Researcher: The surface to be covered is mostly helical, with a neighboring strand and loops, on a RusA-like Holliday junction resolvase from Treponema.

The target sequence is MNYIFTLRGEVPAKKNNRQTLPNKKTIPSKNYQKWHEMALFSLIFQRKSQKLEKPLNQELHIEITLTHGDFRRRDGDNATSSILDTLMDSNIIEDDTWHFCRKITVENLYKKNEPSCTIRITDYK

The starting 90-residue minibinder is MKKKKKRIKELKKEFREVADSLDDENLKKEIKKAFDEVFDKYEEDGEEDPESILFQLFDLAVDAFMSGDFDPKDVKKIFSAIFDLLDEFQ

Structure prediction before any mutation:
Amino acid sequence: MNYIFTLRGEVPAKKNNRQTLPNKKTIPSKNYQKWHEMALFSLIFQRKSQKLEKPLNQELHIEITLTHGDFRRRDGDNATSSILDTLMDSNIIEDDTWHFCRKITVENLYKKNEPSCTIRITDYK
Amino acid sequence: MKKKKKRIKELKKEFREVADSLDDENLKKEIKKAFDEVFDKYEEDGEEDPESILFQLFDLAVDAFMSGDFDPKDVKKIFSAIFDLLDEFQ
Repeated sequence: MNYIFTLRGEVPAKKNNRQTLPNKKTIPSKNYQKWHEMALFSLIFQRKSQKLEKPLNQELHIEITLTHGDFRRRDGDNATSSILDTLMDSNIIEDDTWHFCRKITVENLYKKNEPSCTIRITDYK
Repeated sequence: MKKKKKRIKELKKEFREVADSLDDENLKKEIKKAFDEVFDKYEEDGEEDPESILFQLFDLAVDAFMSGDFDPKDVKKIFSAIFDLLDEFQ
């Protein structure tokens, strides 16, 4: 099988974009929450239009291509958890543990002021 | 099926009703204009399927959400309408 999803915008790192509430607990930042909500709508739309009705529950290779819109310093794998969590939340994949996500590939590219993310999901075999 | 023009007119009516339900008057005005432009293009060409129209309406909704200019609750009503119609088209 071969599914392709695209997202607009720079993918924020979930753990690096947290805010501290007055009660000293943390929640995701407003930047992450806005991105996550848009990503959910986009992935649900693309899932439905590709007729993926049940979350993928086999062993997967997930290829993530991150296009950065600027040269800010970022860990090369920092956005991966944001993508995997959102794939689960949109019902594209059932689980992001190693038992299902057997291979994860991340490629980092640059295009000034045009950040995006492409996700290709294939069978691991 | 030669019912494509009837379905497109039904979609146009449904999306105008969704736009009329929005609370943000600026979004209501702008989204009605953008949706009308999309539907008018397809009515002129005469060879569009409803799913392609939904893709273009979805892109417009994403643009509205990403702009930050509009109330997210109203933009979500547009997304919900798109998803409901996509489910009907199979």

Modeller: All structures and binding outcomes here come from computation, not experiment. Mutated residues are the binder's, and the partners they touch are the target's.

Researcher: What about Asp63→Glu in helix 3 with Phe83→Ile in helix 4?

Modeller: The start has no reliable placement, so the old contacts are unknown. The pair is predicted to strengthen binding greatly, and becomes the incumbent, the design to beat. Glu63 forms a salt bridge with Arg8, while Ile83 nestles against Phe41, Ile44, Phe45 and Lys48. A compact, branched side chain may fit that greasy patch better than a ring, though both changes come together.

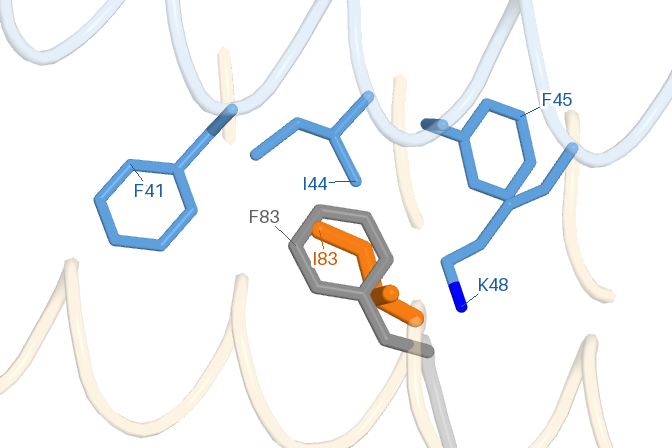
Phe83→Ile beside Phe41, Ile44, Phe45 and Lys48, with the old side chain gray, the new one orange and target residues blue. Dashes in these pictures mark polar contacts in a single prediction; a bond that most other predictions lack is treated as absent in the text.

Researcher: Met66, in helix 3, lies against Arg8. What does Met66→His do?

Modeller: The calculation strongly disfavors it. His66 still touches Arg8, but the binder's Glu63 loses its salt bridge there, despite gains elsewhere with Lys51 and Met38. A rigid, polar ring may accommodate arginine less well than flexible methionine.

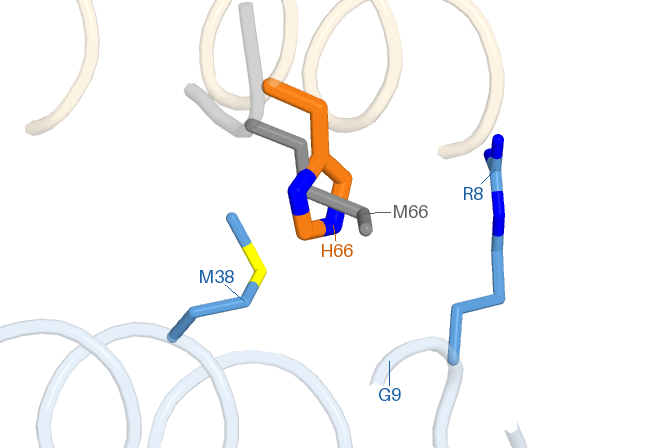
Met66→His near Arg8, Gly9 and Met38.

Researcher: Lys76, in helix 4, pairs with Glu37 and leans on Phe41. And Lys76→Tyr?

Modeller: It is predicted to destabilize the complex substantially. Tyr76 keeps the Phe41 contact but cannot form the salt bridge, which is probably the cost.

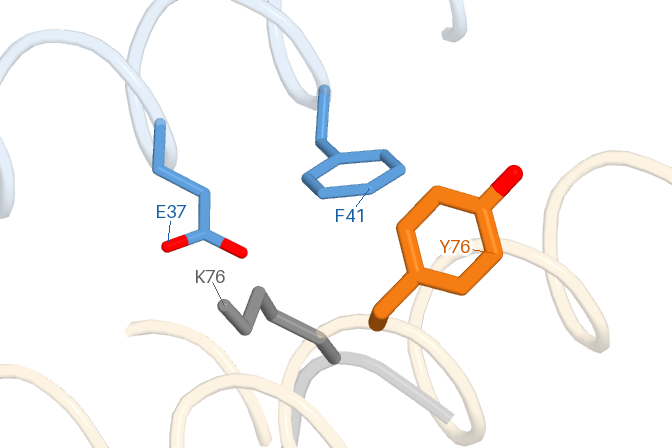
Lys76→Tyr with Glu37 and Phe41.

Researcher: The terminal Gln90 hydrogen-bonds to the backbone of Lys48. How does Gln90→Lys fare?

Modeller: Binding is predicted to weaken. Lys90 finds no lasting partner, perhaps because its positive charge is unwelcome near the target's lysines.

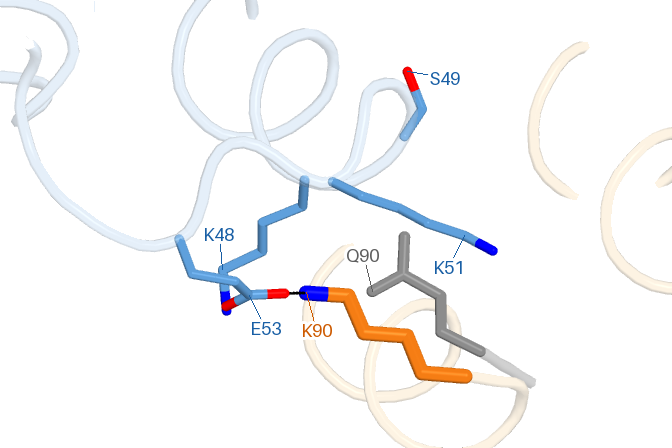
Gln90→Lys near Lys48, Ser49, Lys51 and Glu53.

Researcher: Glu63→Ser with Ile83→Met changes the Arg8 partner and the residue on the greasy patch. What happens?

Modeller: The pair is heavily disfavored by the calculation, and the binder loses its reliable placement. Serine lacks the charge and methionine the branched shape, so either could be responsible.

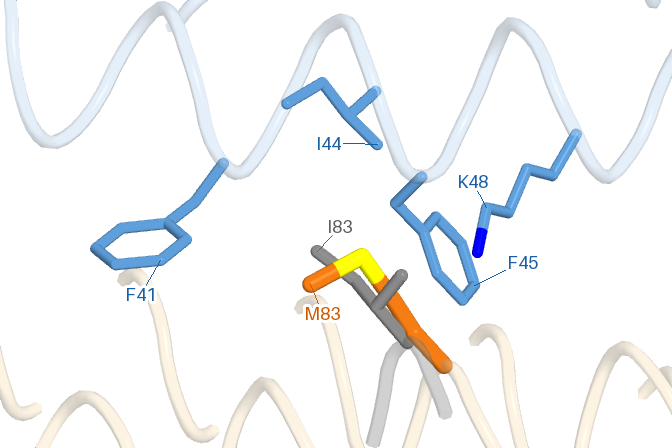
Ile83→Met with Phe41, Ile44, Phe45 and Lys48.

Researcher: In helix 3, Phe55 touches Phe45 and Ser49, and Phe65 touches Lys34 and Met38. What of Phe55→Leu with Phe65→Ile?

Modeller: Together they are predicted to weaken binding sharply. Leu55 retains only Phe45, Ile65 only Met38, and the binder's Lys76 loses its bridge to Glu37. The smaller side chains seem to cover too little surface.

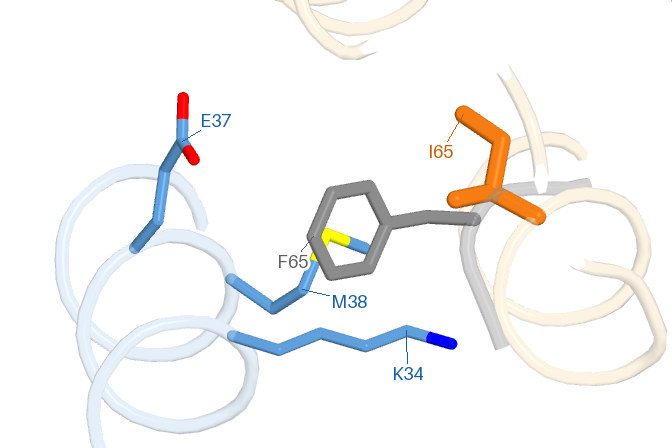
Phe65→Ile near Lys34, Glu37 and Met38.

Researcher: Asp87, in helix 4, rests against Lys48 and forms a salt bridge with it. What about Asp87→Asn?

Modeller: That is predicted to destabilize the complex. Asn87 remains in contact, but the short, neutral amide apparently offers nothing to replace the bridge.

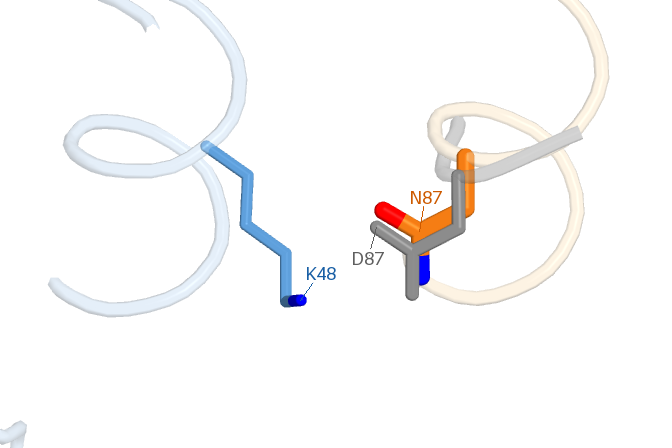
Asp87→Asn beside Lys48.

Researcher: And Glu63→Asp with Asp87→Gln, at the bridges to Arg8 and Lys48?

Modeller: Predicted binding is essentially unchanged, and the incumbent stays. Asp63 still pairs with Arg8, and the binder's Asp59 gains a backbone hydrogen bond to that arginine. Gln87 hydrogen-bonds to Lys48, so its extra reach may compensate where asparagine cannot. Tolerance of Asp63 also hints that Ile83 drives the first mutant's gain.

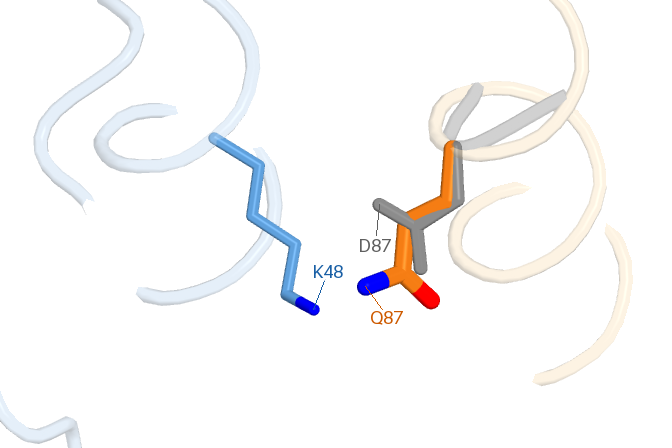
Asp87→Gln beside Lys48.

Researcher: In helix 4, Ser80 grazes Phe41, while Leu86 sits against Phe45, Lys48 and Ser49. What do Ser80→Ala and Leu86→Ala give?

Modeller: A large predicted weakening of binding, with no dependable binding position left. Losing leucine's bulk is the likelier cause, though this mutant cannot separate the two.

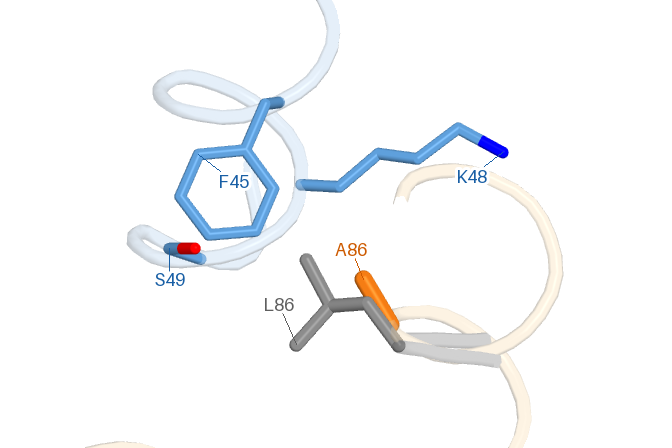
Leu86→Ala with Phe45, Lys48 and Ser49.

Researcher: Back at the hydrogen bond to the Lys48 backbone, what about Gln90→Tyr?

Modeller: The calculation disfavors it. Tyr90 lies against Ser49 and Lys51 instead. Both replacements give up glutamine's hydrogen bond, suggesting that it matters more than added packing.

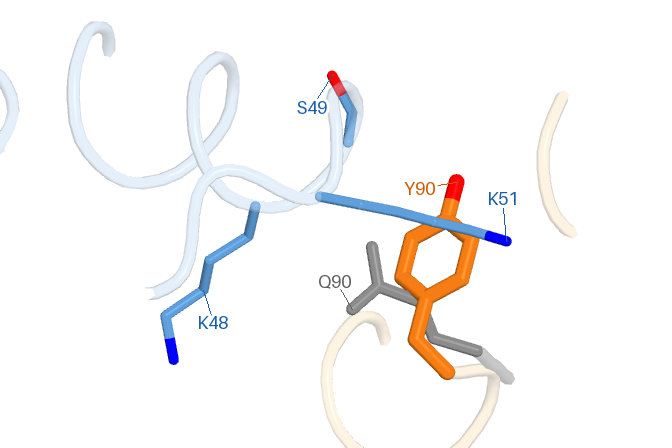
Gln90→Tyr near Lys48, Ser49 and Lys51.

Researcher: Asp59, in helix 3, also forms a salt bridge with Arg8. How does Asp59→Arg do?

Modeller: The complex is predicted to be severely destabilized, and its arrangement becomes uncertain. Reversing the charge presumably turns attraction to Arg8 into repulsion.

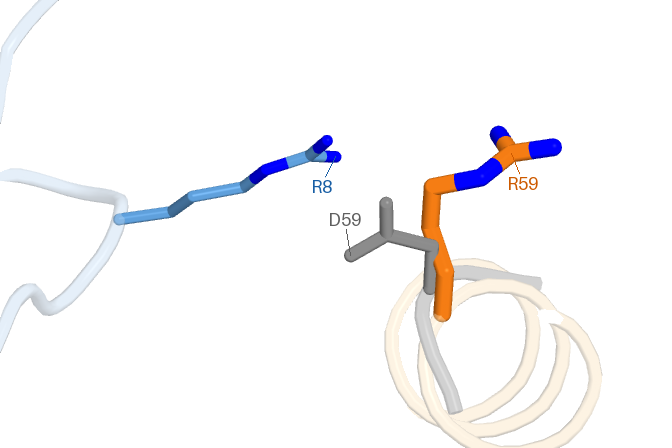
Asp59→Arg beside Arg8.

Researcher: Consider Phe55→Trp, against Phe45 and Ser49, with Ile83→Val on the greasy patch.

Modeller: This mutant is predicted to weaken binding. Trp55 adds contact with Gln46 and a hydrogen bond to Ser49, but Val83 no longer reaches Phe41 or Ile44. That lost packing may outweigh the gains, unless tryptophan is itself too bulky.

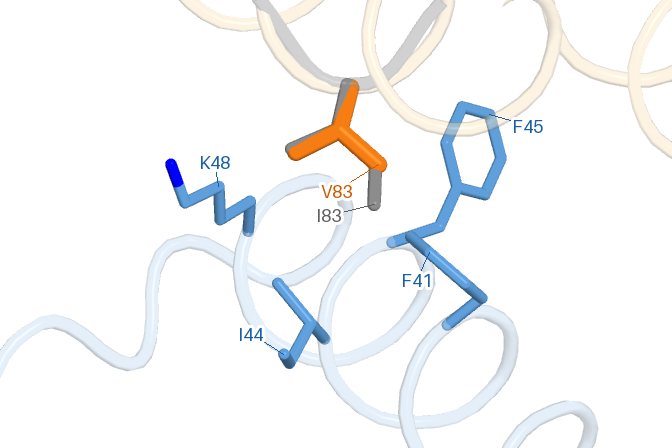
Ile83→Val with Phe41, Ile44, Phe45 and Lys48.

Researcher: Phe55 and Leu86 both touch Phe45 and Ser49. What about Phe55→Leu with Leu86→Ser?

Modeller: They are strongly disfavored by the calculation, which no longer places the binder reliably. Shrinking both, and making one polar, probably leaves Phe45 poorly covered.

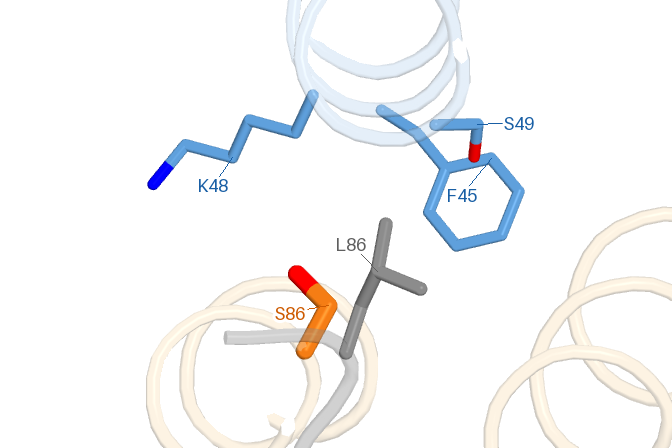
Leu86→Ser with Phe45, Lys48 and Ser49.

Researcher: In helix 3, Glu51 brushes Ser49, and Phe58 spans Phe41, Ser42 and Phe45. And Glu51→Arg with Phe58→Val?

Modeller: The pair is predicted to destabilize the complex. Arg51 still only brushes Ser49, Val58 keeps just Phe45, and the binder's Met66 shifts from Arg8 to Met38. The missing ring is a plausible cause, though the charge reversal may contribute.

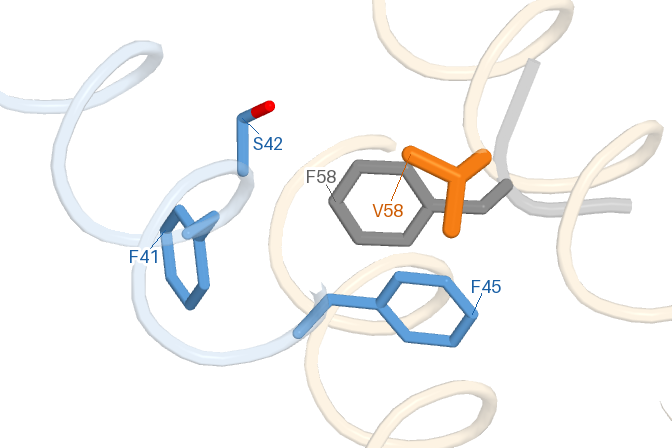
Phe58→Val with Phe41, Ser42 and Phe45.

Researcher: What of Phe58→Tyr with Leu86→Val, on either side of Phe45?

Modeller: Weaker binding is predicted. Tyr58 gains a hydrogen bond to Ser42 but loses Phe41, and Val86 loses Ser49. One new polar contact seems not to repay the packing.

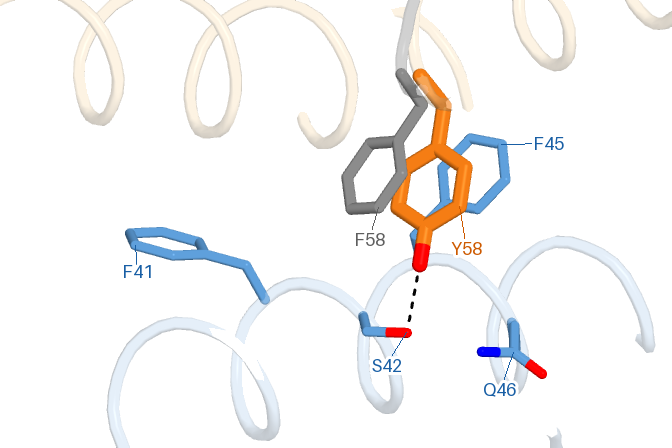
Phe58→Tyr near Phe41, Ser42, Phe45 and Gln46.

Researcher: How about Phe65→Gln alone, where the ring meets Lys34 and Met38?

Modeller: It is disfavored by the calculation. Like isoleucine, glutamine touches only Met38, suggesting that a broad ring is needed to span both.

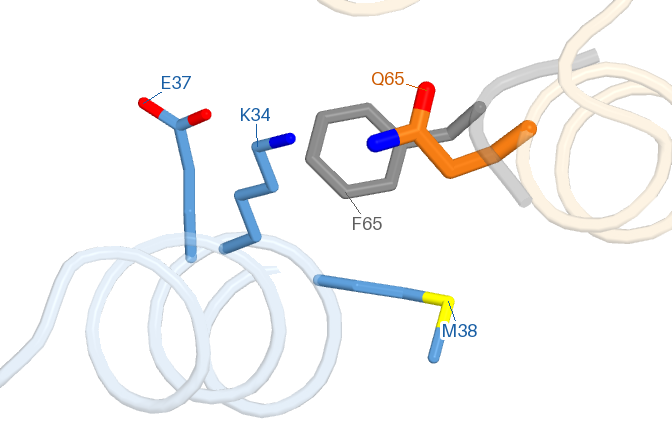
Phe65→Gln near Lys34, Glu37 and Met38.

Researcher: And Phe58→Trp, over Phe41, Ser42 and Phe45?

Modeller: It is predicted to destabilize the complex. Trp58 keeps all three partners, but the binder's Met66 loses Arg8. The larger ring may nudge helix 3 out of position.

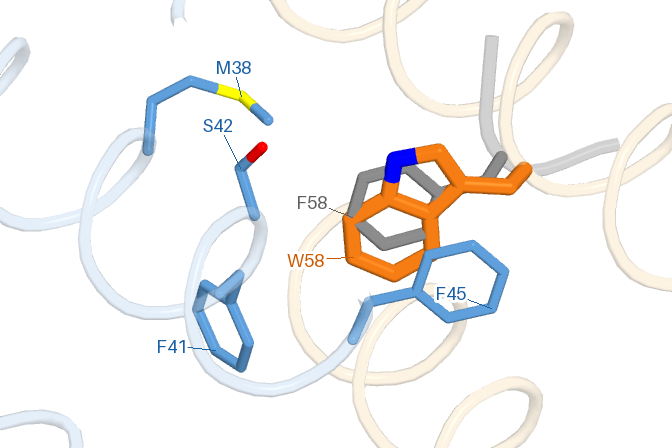
Phe58→Trp near Met38, Phe41, Ser42 and Phe45.

Researcher: Asp20, in helix 1, has no persistent contact with the target. What does Asp20→Ser do?

Modeller: It is predicted to strengthen binding, and this mutant becomes the incumbent. Ser20 has no persistent partner either, so the contacts do not explain the gain.

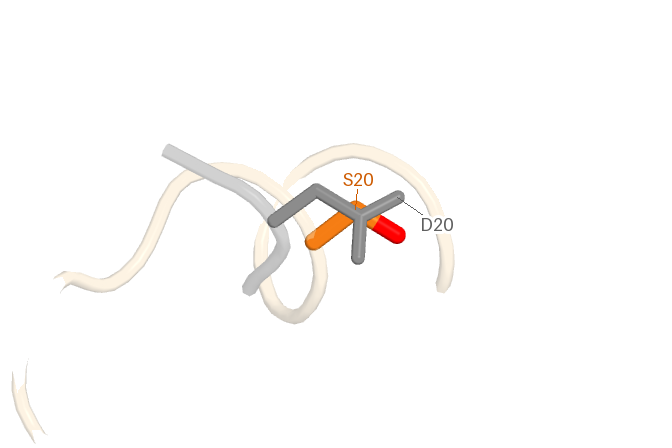
Asp20→Ser, with no target residue close enough to draw.

Researcher: Which design is best overall?

Modeller: The one carrying Asp63→Glu, Phe83→Ile and Asp20→Ser. It has a confidently modelled interface and is predicted to bind far more strongly than the start.

Its sequence is MKKKKKRIKELKKEFREVASSLDDENLKKEIKKAFDEVFDKYEEDGEEDPESILFQLFDLAVEAFMSGDFDPKDVKKIFSAIIDLLDEFQ

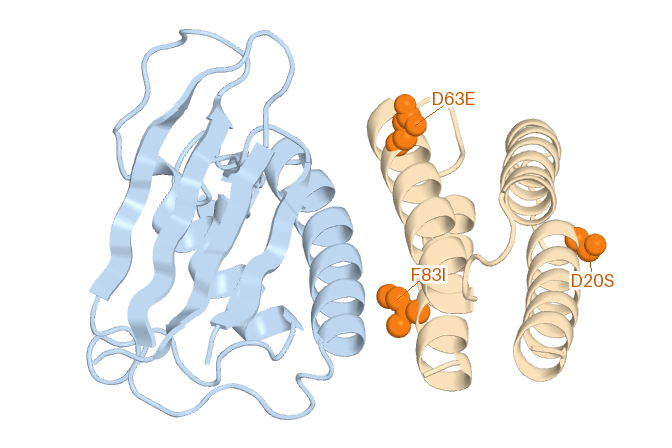
The final complex, with the target pale blue, the binder pale orange and side chains that differ from the start as orange spheres.

Researcher: So what does this target want from a binder?

Modeller: The predictions favor closely fitted hydrophobic side chains over the target's Phe41 and Phe45, chiefly the binder's Phe55, Phe58, Ile83 and Leu86, supported by Leu54, Phe79 and Ile82. Alongside, they favor Phe65 across Lys34 and Met38, with Val62 and Met66 against Arg8.

Around that core, they favor complementary polar groups: Asp59 for Arg8, Lys76 for Glu37, Asp87 or possibly glutamine for Lys48, and Gln90 for its backbone. An acid at binder position 63 looks suitable, although its bridge is not among the final model's contacts. They disfavor shrinking the core residues, enlarging Phe58, putting positive charge opposite Arg8, and trading polar anchors for aromatic bulk.